# Designing a minibinder for a Bergeyella zoohelcum protein

The target is the DUF6973 domain-containing protein from Bergeyella zoohelcum.

Target sequence: MQSLKDIFQALFSLHPKQLFQLVRLGIQHPLLCILTWYATFIAYRKASKIYPKKHSKNGKENAFRHALWTSMIANFCTKVTSPQKAMDFSKKATDLHEDLFPNTPLQRAMDLHNNQIGLMVFQRILKGVHRQFIEKQFLIDELQKMLPNAQLVRNLDEIKGNEMIYIEKS

Starting binder sequence: MTELEQVKELLEKSKKNVSDDKTINLGTAVILTGLFIKAGANGDSIEDGEDDEVFFDVMRTFGQ

Folding the sequences together gives this model.
């Protein structure tokens, strides 16, 4: 009983602008939005288990969280729609998130880049595994393997390539 | 019986009461998803693979 109220309170703790944008997206893609909600919970929980200590929004751990989140949305959505539609929706949902929570231009560009890395990893795994058989751990393992190669960037001009990026040493 | 086991039982029972109204089914899917997430957040384990299958079956049922 008490725990049910906590879930409903968490759902309605979003700022009104965020809620409006989520409602609009939900009208357009209701099933994929539900899957995104679950994927976000799972990605957050998995990332928090791997990196339990709180770190800045700007470090390697943030890069991992963004890439995992975006790849998890694509993976969950592809169970009920085509891989291309799943990737397109994941990009749309995560782009919306980055627009709703304004950061400095460099932080936003970092987060958008790492979100794109998540989609690249999903697409890479999809080449070798049917969409129904992609497991959450495949995404986690690949991103953990890549994270040591993440690149420290200092300005927008340095954001390029196929590695995760961060802007603050952890 | 754990909270997660109770929610899974509710998910299975809910399959028997699918509405003709797609909006009602969608609302049901949202509520069941919130309960499923809540059970996981309260320390009940959402195990890789097994629990996802039940969830996806329910989402396909109500999310159509």
């Amino acid at each position: 009983m008490q725990s049910l109220k906590d879930i409903f309170q968490a759902l309605f703790s979003l700022h009104p602008k965020q809620l409006f944008q989520l409602v609009r997206l939900g009208i357009q893609h209701p099933l994929l939005c539900i899957l995104t909600w679950y994927a976000t919970f799972i990605a957050y929980r998995k990332a928090s288990k791997i990196y339990p200590k709180k770190h800045s929004k700007n470090g390697k751990e943030n890069a991992f969280r963004h890439a995992l989140w975006t790849s998890m949305i694509a993976n969950f959505c592809t169970k009920v729609t085509s891989p291309q539609k799943a990737m397109d929706f994941s990009k749309k949902a995560t782009d919306l998130h980055e627009d709703l929570f304004p950061n400095t231009p460099l932080q936003r560009a970092m987060d958008l880049h790492n979100n794109q890395i998540g989609l690249m990893v999903f697409q890479r795994i999809l080449k070798g595994v049917h969409r129904q058989f992609i497991e959450k751990q495949f995404l986690i393992d690949e991103l953990q393997k890549m994270l040591p190669n993440a690149q420290l960037v200092r300005n927008l001009d340095e954001i390029k390539g196929n590695e995760m990026i961060y802007i603050e040493k952890s | 019986m754990t909270e997660l086991e109770q929610v899974k039982e509710l998910l299975e029972k809910s399959k028997k009461n699918v509405s003709d109204d797609k909006t009602i089914n969608l609302g049901t899917a949202v509520i069941l998803t919130g309960l499923f997430i809540k059970a996981g957040a309260n320390g009940d384990s959402i195990e890789d693979g097994e629990d996802d299958e039940v969830f996806f079956d329910v989402m396909r049922t109500f999310g159509q």

Every structure and binding effect described here is predicted by computation, not measured.

## The binder's loop and its flanking helices

What happens with N42D in helix 2 and D48S in the following loop? The candidate ranks lower than the starting design, which remains the baseline. The mutations move a negative charge along the chain, but neither design has a reliable placement on the target, so contacts cannot explain the result.

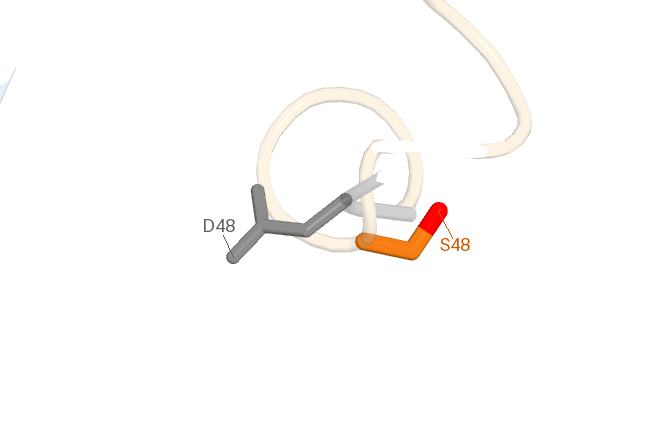
D48S, with the old binder laid onto the new pose, has its old side chain in gray and its new one in orange; target residues, blue elsewhere, are too distant to draw. The close-ups each come from a single predicted structure, whose polar contacts are dashed; the description keeps to bonds found in a majority of the models.

How does F55L, in helix 3, fare alone? It ranks lower. Leucine keeps the position hydrophobic but gives up the aromatic ring. The larger surface may matter, though the binding geometry is too uncertain to say where.

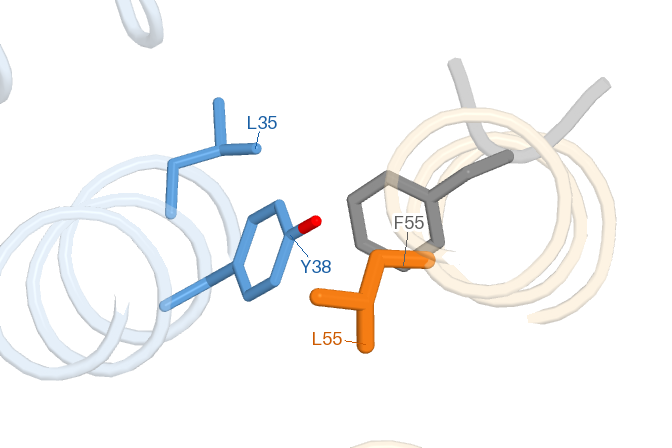
F55L is shown with target Leu35 and Tyr38.

What about F55S with K38F in helix 2? This pair also ranks below the baseline. One helix loses an aromatic ring while the other gains one in place of a charge, and no dependable interface emerges.

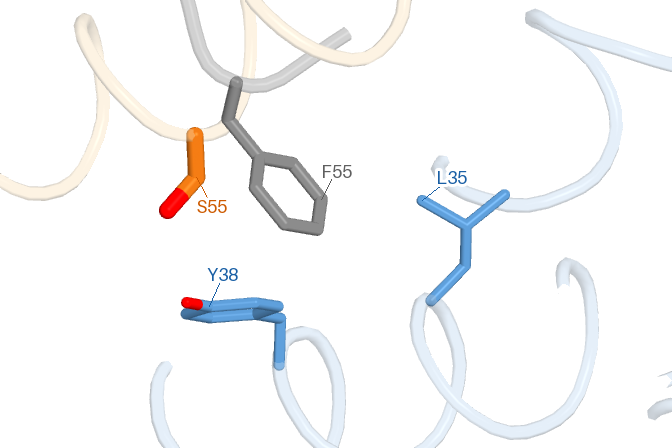
F55S appears beside target Leu35 and Tyr38.

What do the loop mutations I46W and D48E do? The ranking is essentially unchanged, so the baseline stays. A bulkier hydrophobic side chain and a longer acidic one leave the binder's position unresolved.

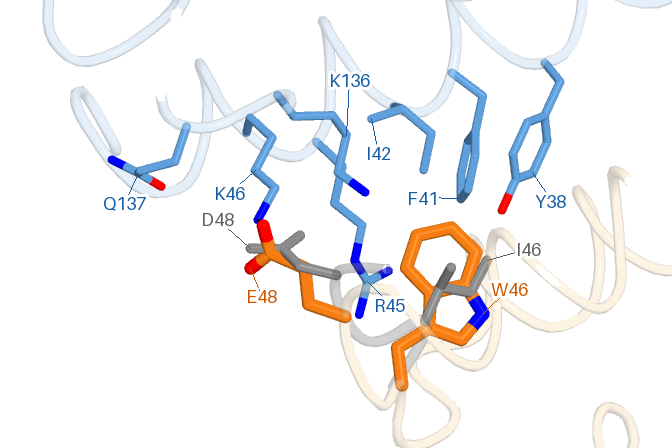
I46W and D48E are drawn with target residues including Phe41, Ile42, Arg45 and Lys46.

How does I37K in helix 2 combine with I46Q in the loop? The result ranks lower. Replacing two isoleucines with polar residues removes hydrophobic surface, but there are no trustworthy contacts to link to the drop.

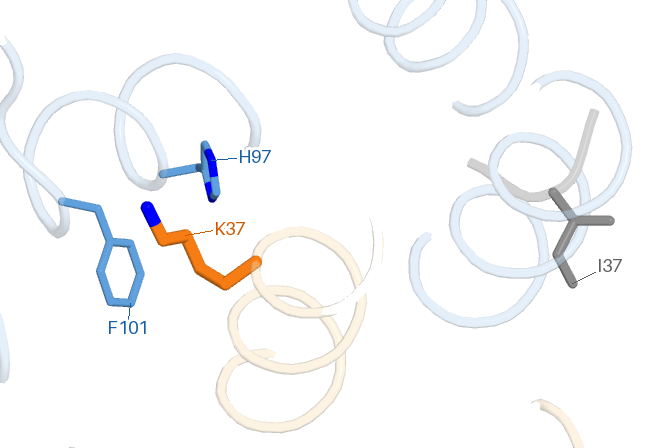
I37K is shown with target His97 and Phe101, with the old binder laid onto the new pose.

Where does a candidate with K38V and D48Y land? It ranks lower, and the starting design is still the baseline. Helix 2 and the loop each lose a charge; with the pose still uncertain, the cause is unclear.

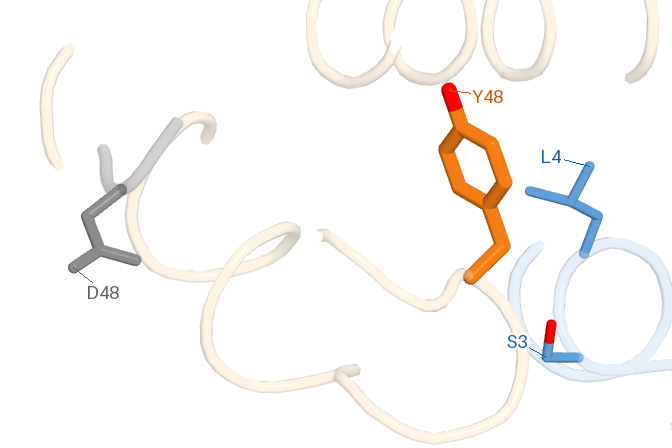
D48Y is shown with target Ser3 and Leu4, with the old binder laid onto the new pose.

## The faces of helices 2 and 3

What follows from L26Y and F36L, both in helix 2? The candidate ranks far higher and becomes the baseline. The binder now takes a well-defined position, with its Tyr26 against target Pro30 and Leu31 and its Leu36 against target Tyr38. Tyrosine offers proline a flat ring to rest on, and leucine may fit where phenylalanine was too bulky. Either mutation, or both, could be responsible.

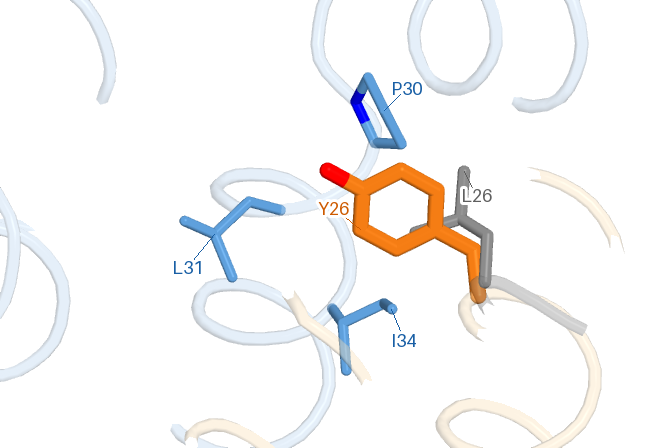
L26Y is drawn with target Pro30, Leu31 and Ile34.

What if L36F restores that phenylalanine while F56I changes helix 3? The design ranks far lower. In the baseline, binder Leu36 meets target Tyr38, and binder Phe56 lies against target Phe76 and Lys79. The candidate loses its defined pose, perhaps through crowding at position 36, lost aromatic packing at 56, or both.

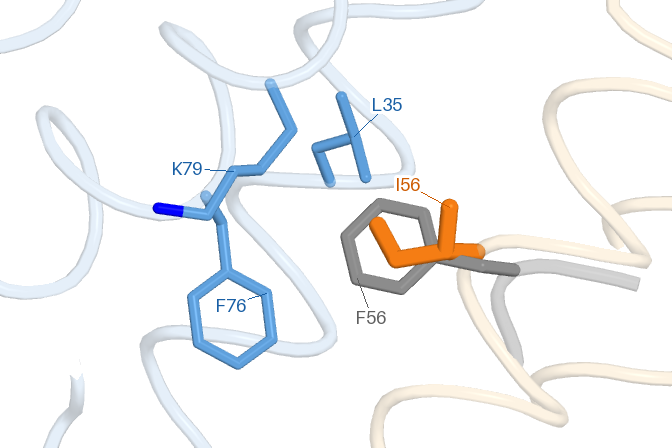
F56I appears with target Leu35, Phe76 and Lys79.

How does helix 2 respond to Y26N and I37L? This candidate ranks lower. Binder Asn26 still reaches target Pro30 but loses Leu31, while binder Leu37 keeps isoleucine's partners, target Trp37, Tyr38 and Phe41. The smaller, polar asparagine is a plausible cause, although leucine's different branching could also matter.

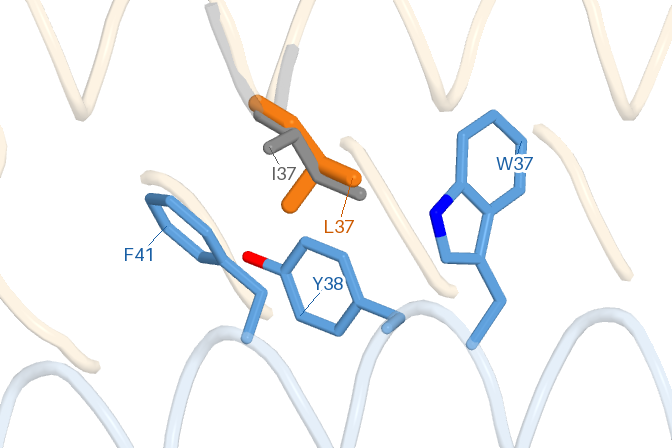
I37L is shown with target Trp37, Tyr38 and Phe41.

What comes of pairing L36F with F55R? The pair ranks far lower, and the binder can no longer be placed reliably. Binder Phe55 had nestled among target Ile34, Leu35, Tyr38 and Phe76, a hydrophobic site likely to suit arginine poorly. L36F also alters a contact with target Tyr38, so the effects cannot be separated.

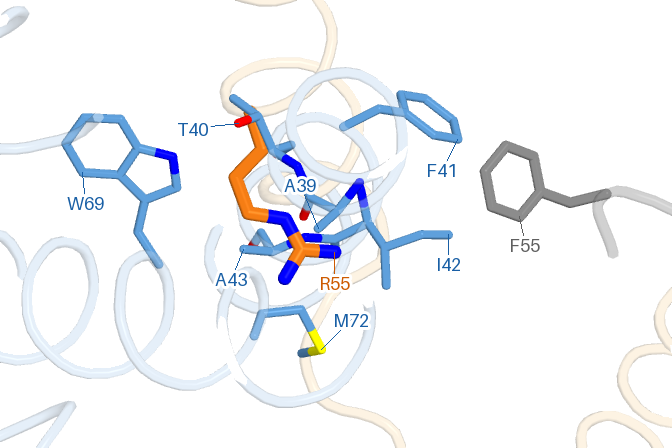
F55R, with the variant laid onto the earlier design's pose, is drawn with target residues including Ile42, Trp69 and Met72.

And L35F in helix 2 with F55Y in helix 3? Again the candidate ranks far below the baseline, with an uncertain pose. Tyrosine may force a hydroxyl into the hydrophobic site that binder Phe55 occupied. Binder Leu35 had no persistent target contact, but a ring there could disturb the binder's own packing.

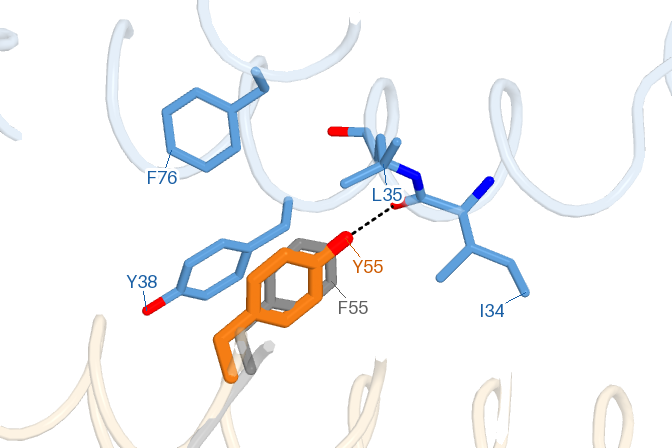
F55Y appears with target Ile34, Leu35, Tyr38 and Phe76.

## In and around the hydrophobic patch

What is the effect of G43D in the loop and G49D in helix 3? The candidate ranks higher, and both mutations carry forward. Neither position holds a lasting target contact before or after, but binder Asp48 now rests against target Lys46. Replacing flexible glycines may steady the loop, and negative charge may suit the basic target surface nearby.

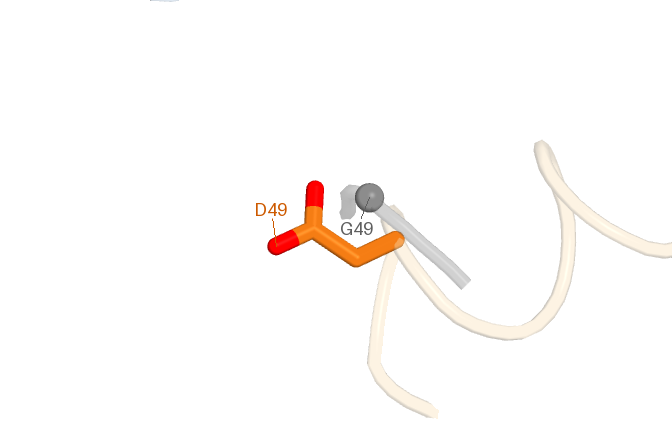
G49D is shown with no target residue close enough to draw.

How do Q6R in helix 1 and G34A in helix 2 compare with this baseline? Together they rank lower. Binder position 6 stays off the interface, while Ala34 presses on target Trp37, which glycine only grazed. Binder Phe56 also gains target Leu35. These added contacts do not explain the decline.

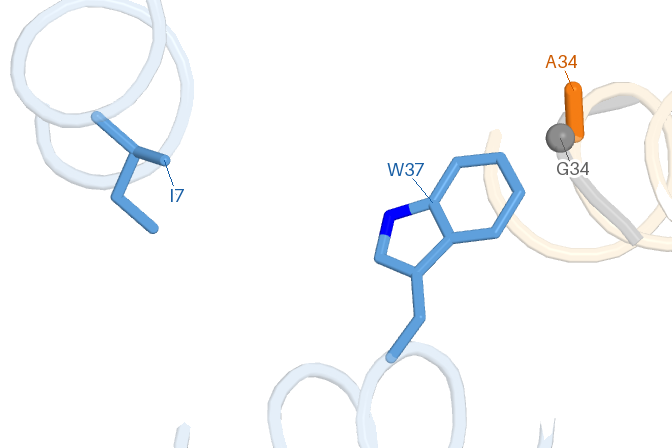
G34A is drawn with target Ile7 and Trp37.

What happens when helix 2 carries T33I and I37L? The design ranks far lower. Binder Thr33 touched target Ile34, Trp37 and Tyr38, whereas Ile33 retains only Trp37. Position 37 keeps its partners, but binder Leu36, Asp48 and Phe55 lose target Tyr38, Lys136 and Phe76, respectively. Such scattered losses suggest that the new shapes shift the binder's seating.

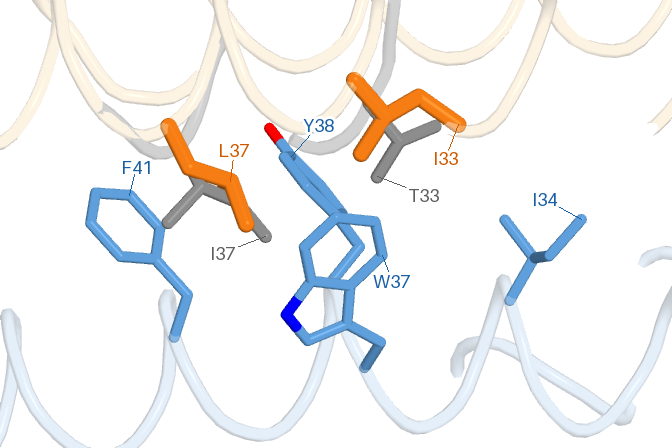
T33I and I37L appear with target Ile34, Trp37, Tyr38 and Phe41.

Does E3Y in helix 1 make a difference? Yes, it ranks lower. Neither side chain consistently touches the target, yet binder Asp52 loses its backbone hydrogen bond with target Tyr38. The effect is presumably indirect.

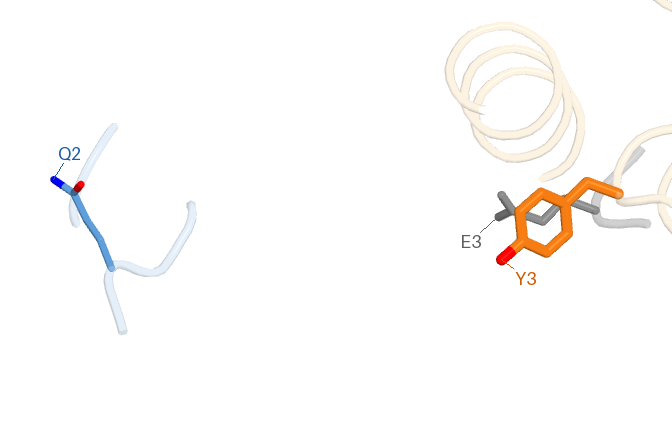
E3Y is shown with target Gln2.

## Helix 3 and the edges of the interface

What does M59L do near the end of helix 3? It ranks higher and joins the baseline. Methionine contacted target Leu31 and Ile34; leucine contacts Leu31 and Leu35. Binder Asp52 also gains target Phe76, and binder Phe56 gains target Leu35. The branched, less flexible leucine may seat the helix more snugly on this hydrophobic surface.

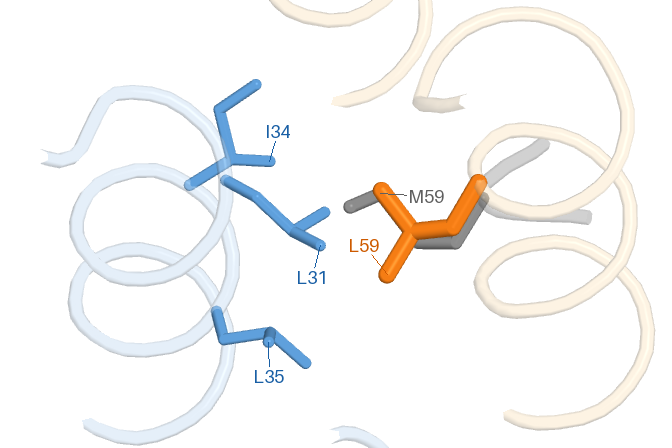
M59L is drawn with target Leu31, Ile34 and Leu35.

Where do Y26K in helix 2 and D52E in helix 3 leave the design? It ranks far lower. Binder Lys26 loses tyrosine's hold on target Pro30 and Leu31. Binder Glu52 keeps the salt bridge to target Lys136 and leans against it, but loses the hydrogen bonds to target Tyr38 and the packing with Tyr38 and Phe76. The extra methylene may spoil that geometry, though either mutation could drive the fall.

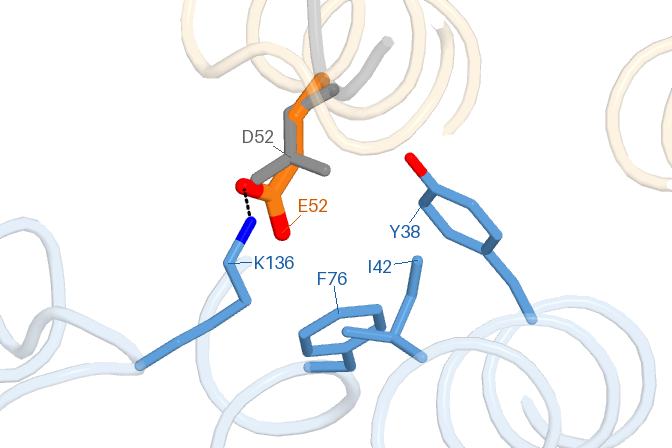
D52E appears with target Tyr38, Ile42, Phe76 and Lys136.

How about I37Y in helix 2 with I46L in the loop? This pair ranks far below the baseline. Binder Tyr37 keeps target Phe41 but loses Trp37 and Tyr38, and position 46 no longer brushes target Arg45. Binder Tyr26 loses target Leu31, while binder Thr33 trades target Ile34 for Tyr38. Tyrosine may be too large for the space isoleucine fills, displacing the helix.

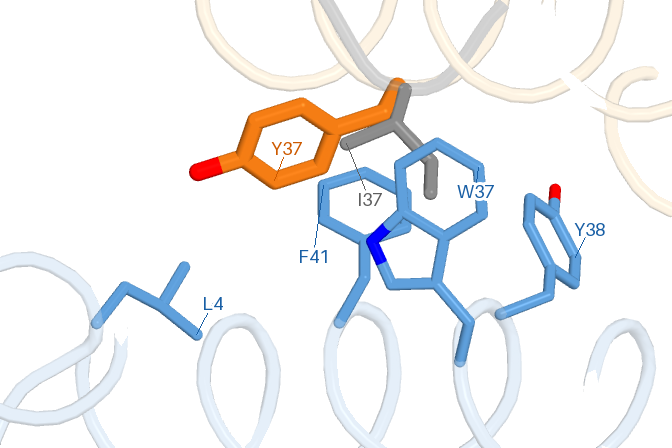
I37Y is shown with target Leu4, Trp37, Tyr38 and Phe41.

What results from I46D in the loop and D51L in helix 3? The candidate ranks higher, and both mutations are kept. Binder Asp46 lightly touches target Arg45, Lys46 and Lys49, where isoleucine grazed only Arg45. Binder position 51 exchanges a salt bridge with target Arg45 for a backbone hydrogen bond with target Tyr38.

Target Arg45 now forms a salt bridge with binder Asp43 and backbone hydrogen bonds with binder Asp43 and Ser45, although binder Asp48 loses its packing against target Lys136. Moving an acid into the loop may match the basic patch better, but neither mutation is tested alone.

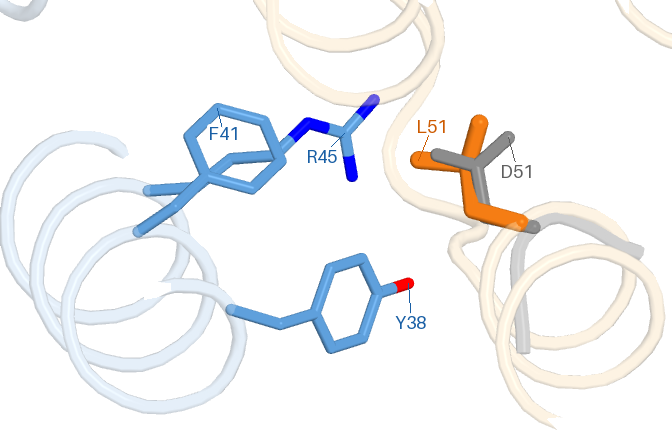
D51L is drawn with target Tyr38, Phe41 and Arg45.

## The whole interface

This candidate is the best overall and ranks far higher than the start. It carries L26Y, F36L, G43D, I46D, G49D, D51L and M59L.

Final binder sequence: MTELEQVKELLEKSKKNVSDDKTINYGTAVILTGLLIKAGANDDSDEDDELDEVFFDVLRTFGQ

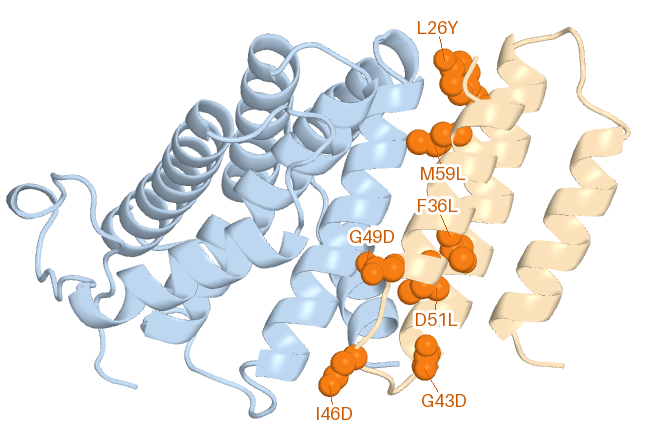
The final complex shows the target in pale blue and the binder in pale orange, with side chains that differ from the start as orange spheres.

The predictions favor two closely fitted helices over the target's hydrophobic patch. On binder helix 2, aromatic Tyr26 covers target Pro30 and Leu31, while compact Val30 and Thr33 meet target Ile34 and Trp37. Medium-sized aliphatic residues follow: binder Leu36 against target Tyr38, and binder Ile37 against target Trp37, Tyr38 and Phe41. On helix 3, binder Phe55 spans target Ile34, Leu35, Tyr38 and Phe76, with binder Phe56 and Leu59 extending the nonpolar face.

Beside that patch, the predictions favor acids. Binder Asp43, Asp48, Asp49 and Asp52 form salt bridges among target Arg45, Lys46 and Lys136, and the short Asp52 also hydrogen-bonds to target Tyr38. Backbone hydrogen bonds tie the loop to target Arg45 and Lys49.

The lower-ranked candidates argue against replacing binder Phe55, putting aromatic rings at 36 or 37, using asparagine or lysine at 26, or enlarging residues 33, 34 or 52. Most of these warnings come from paired mutations, so each is tentative. Predicted binding appears to depend on matching shape and charge more than on simply adding hydrophobic bulk.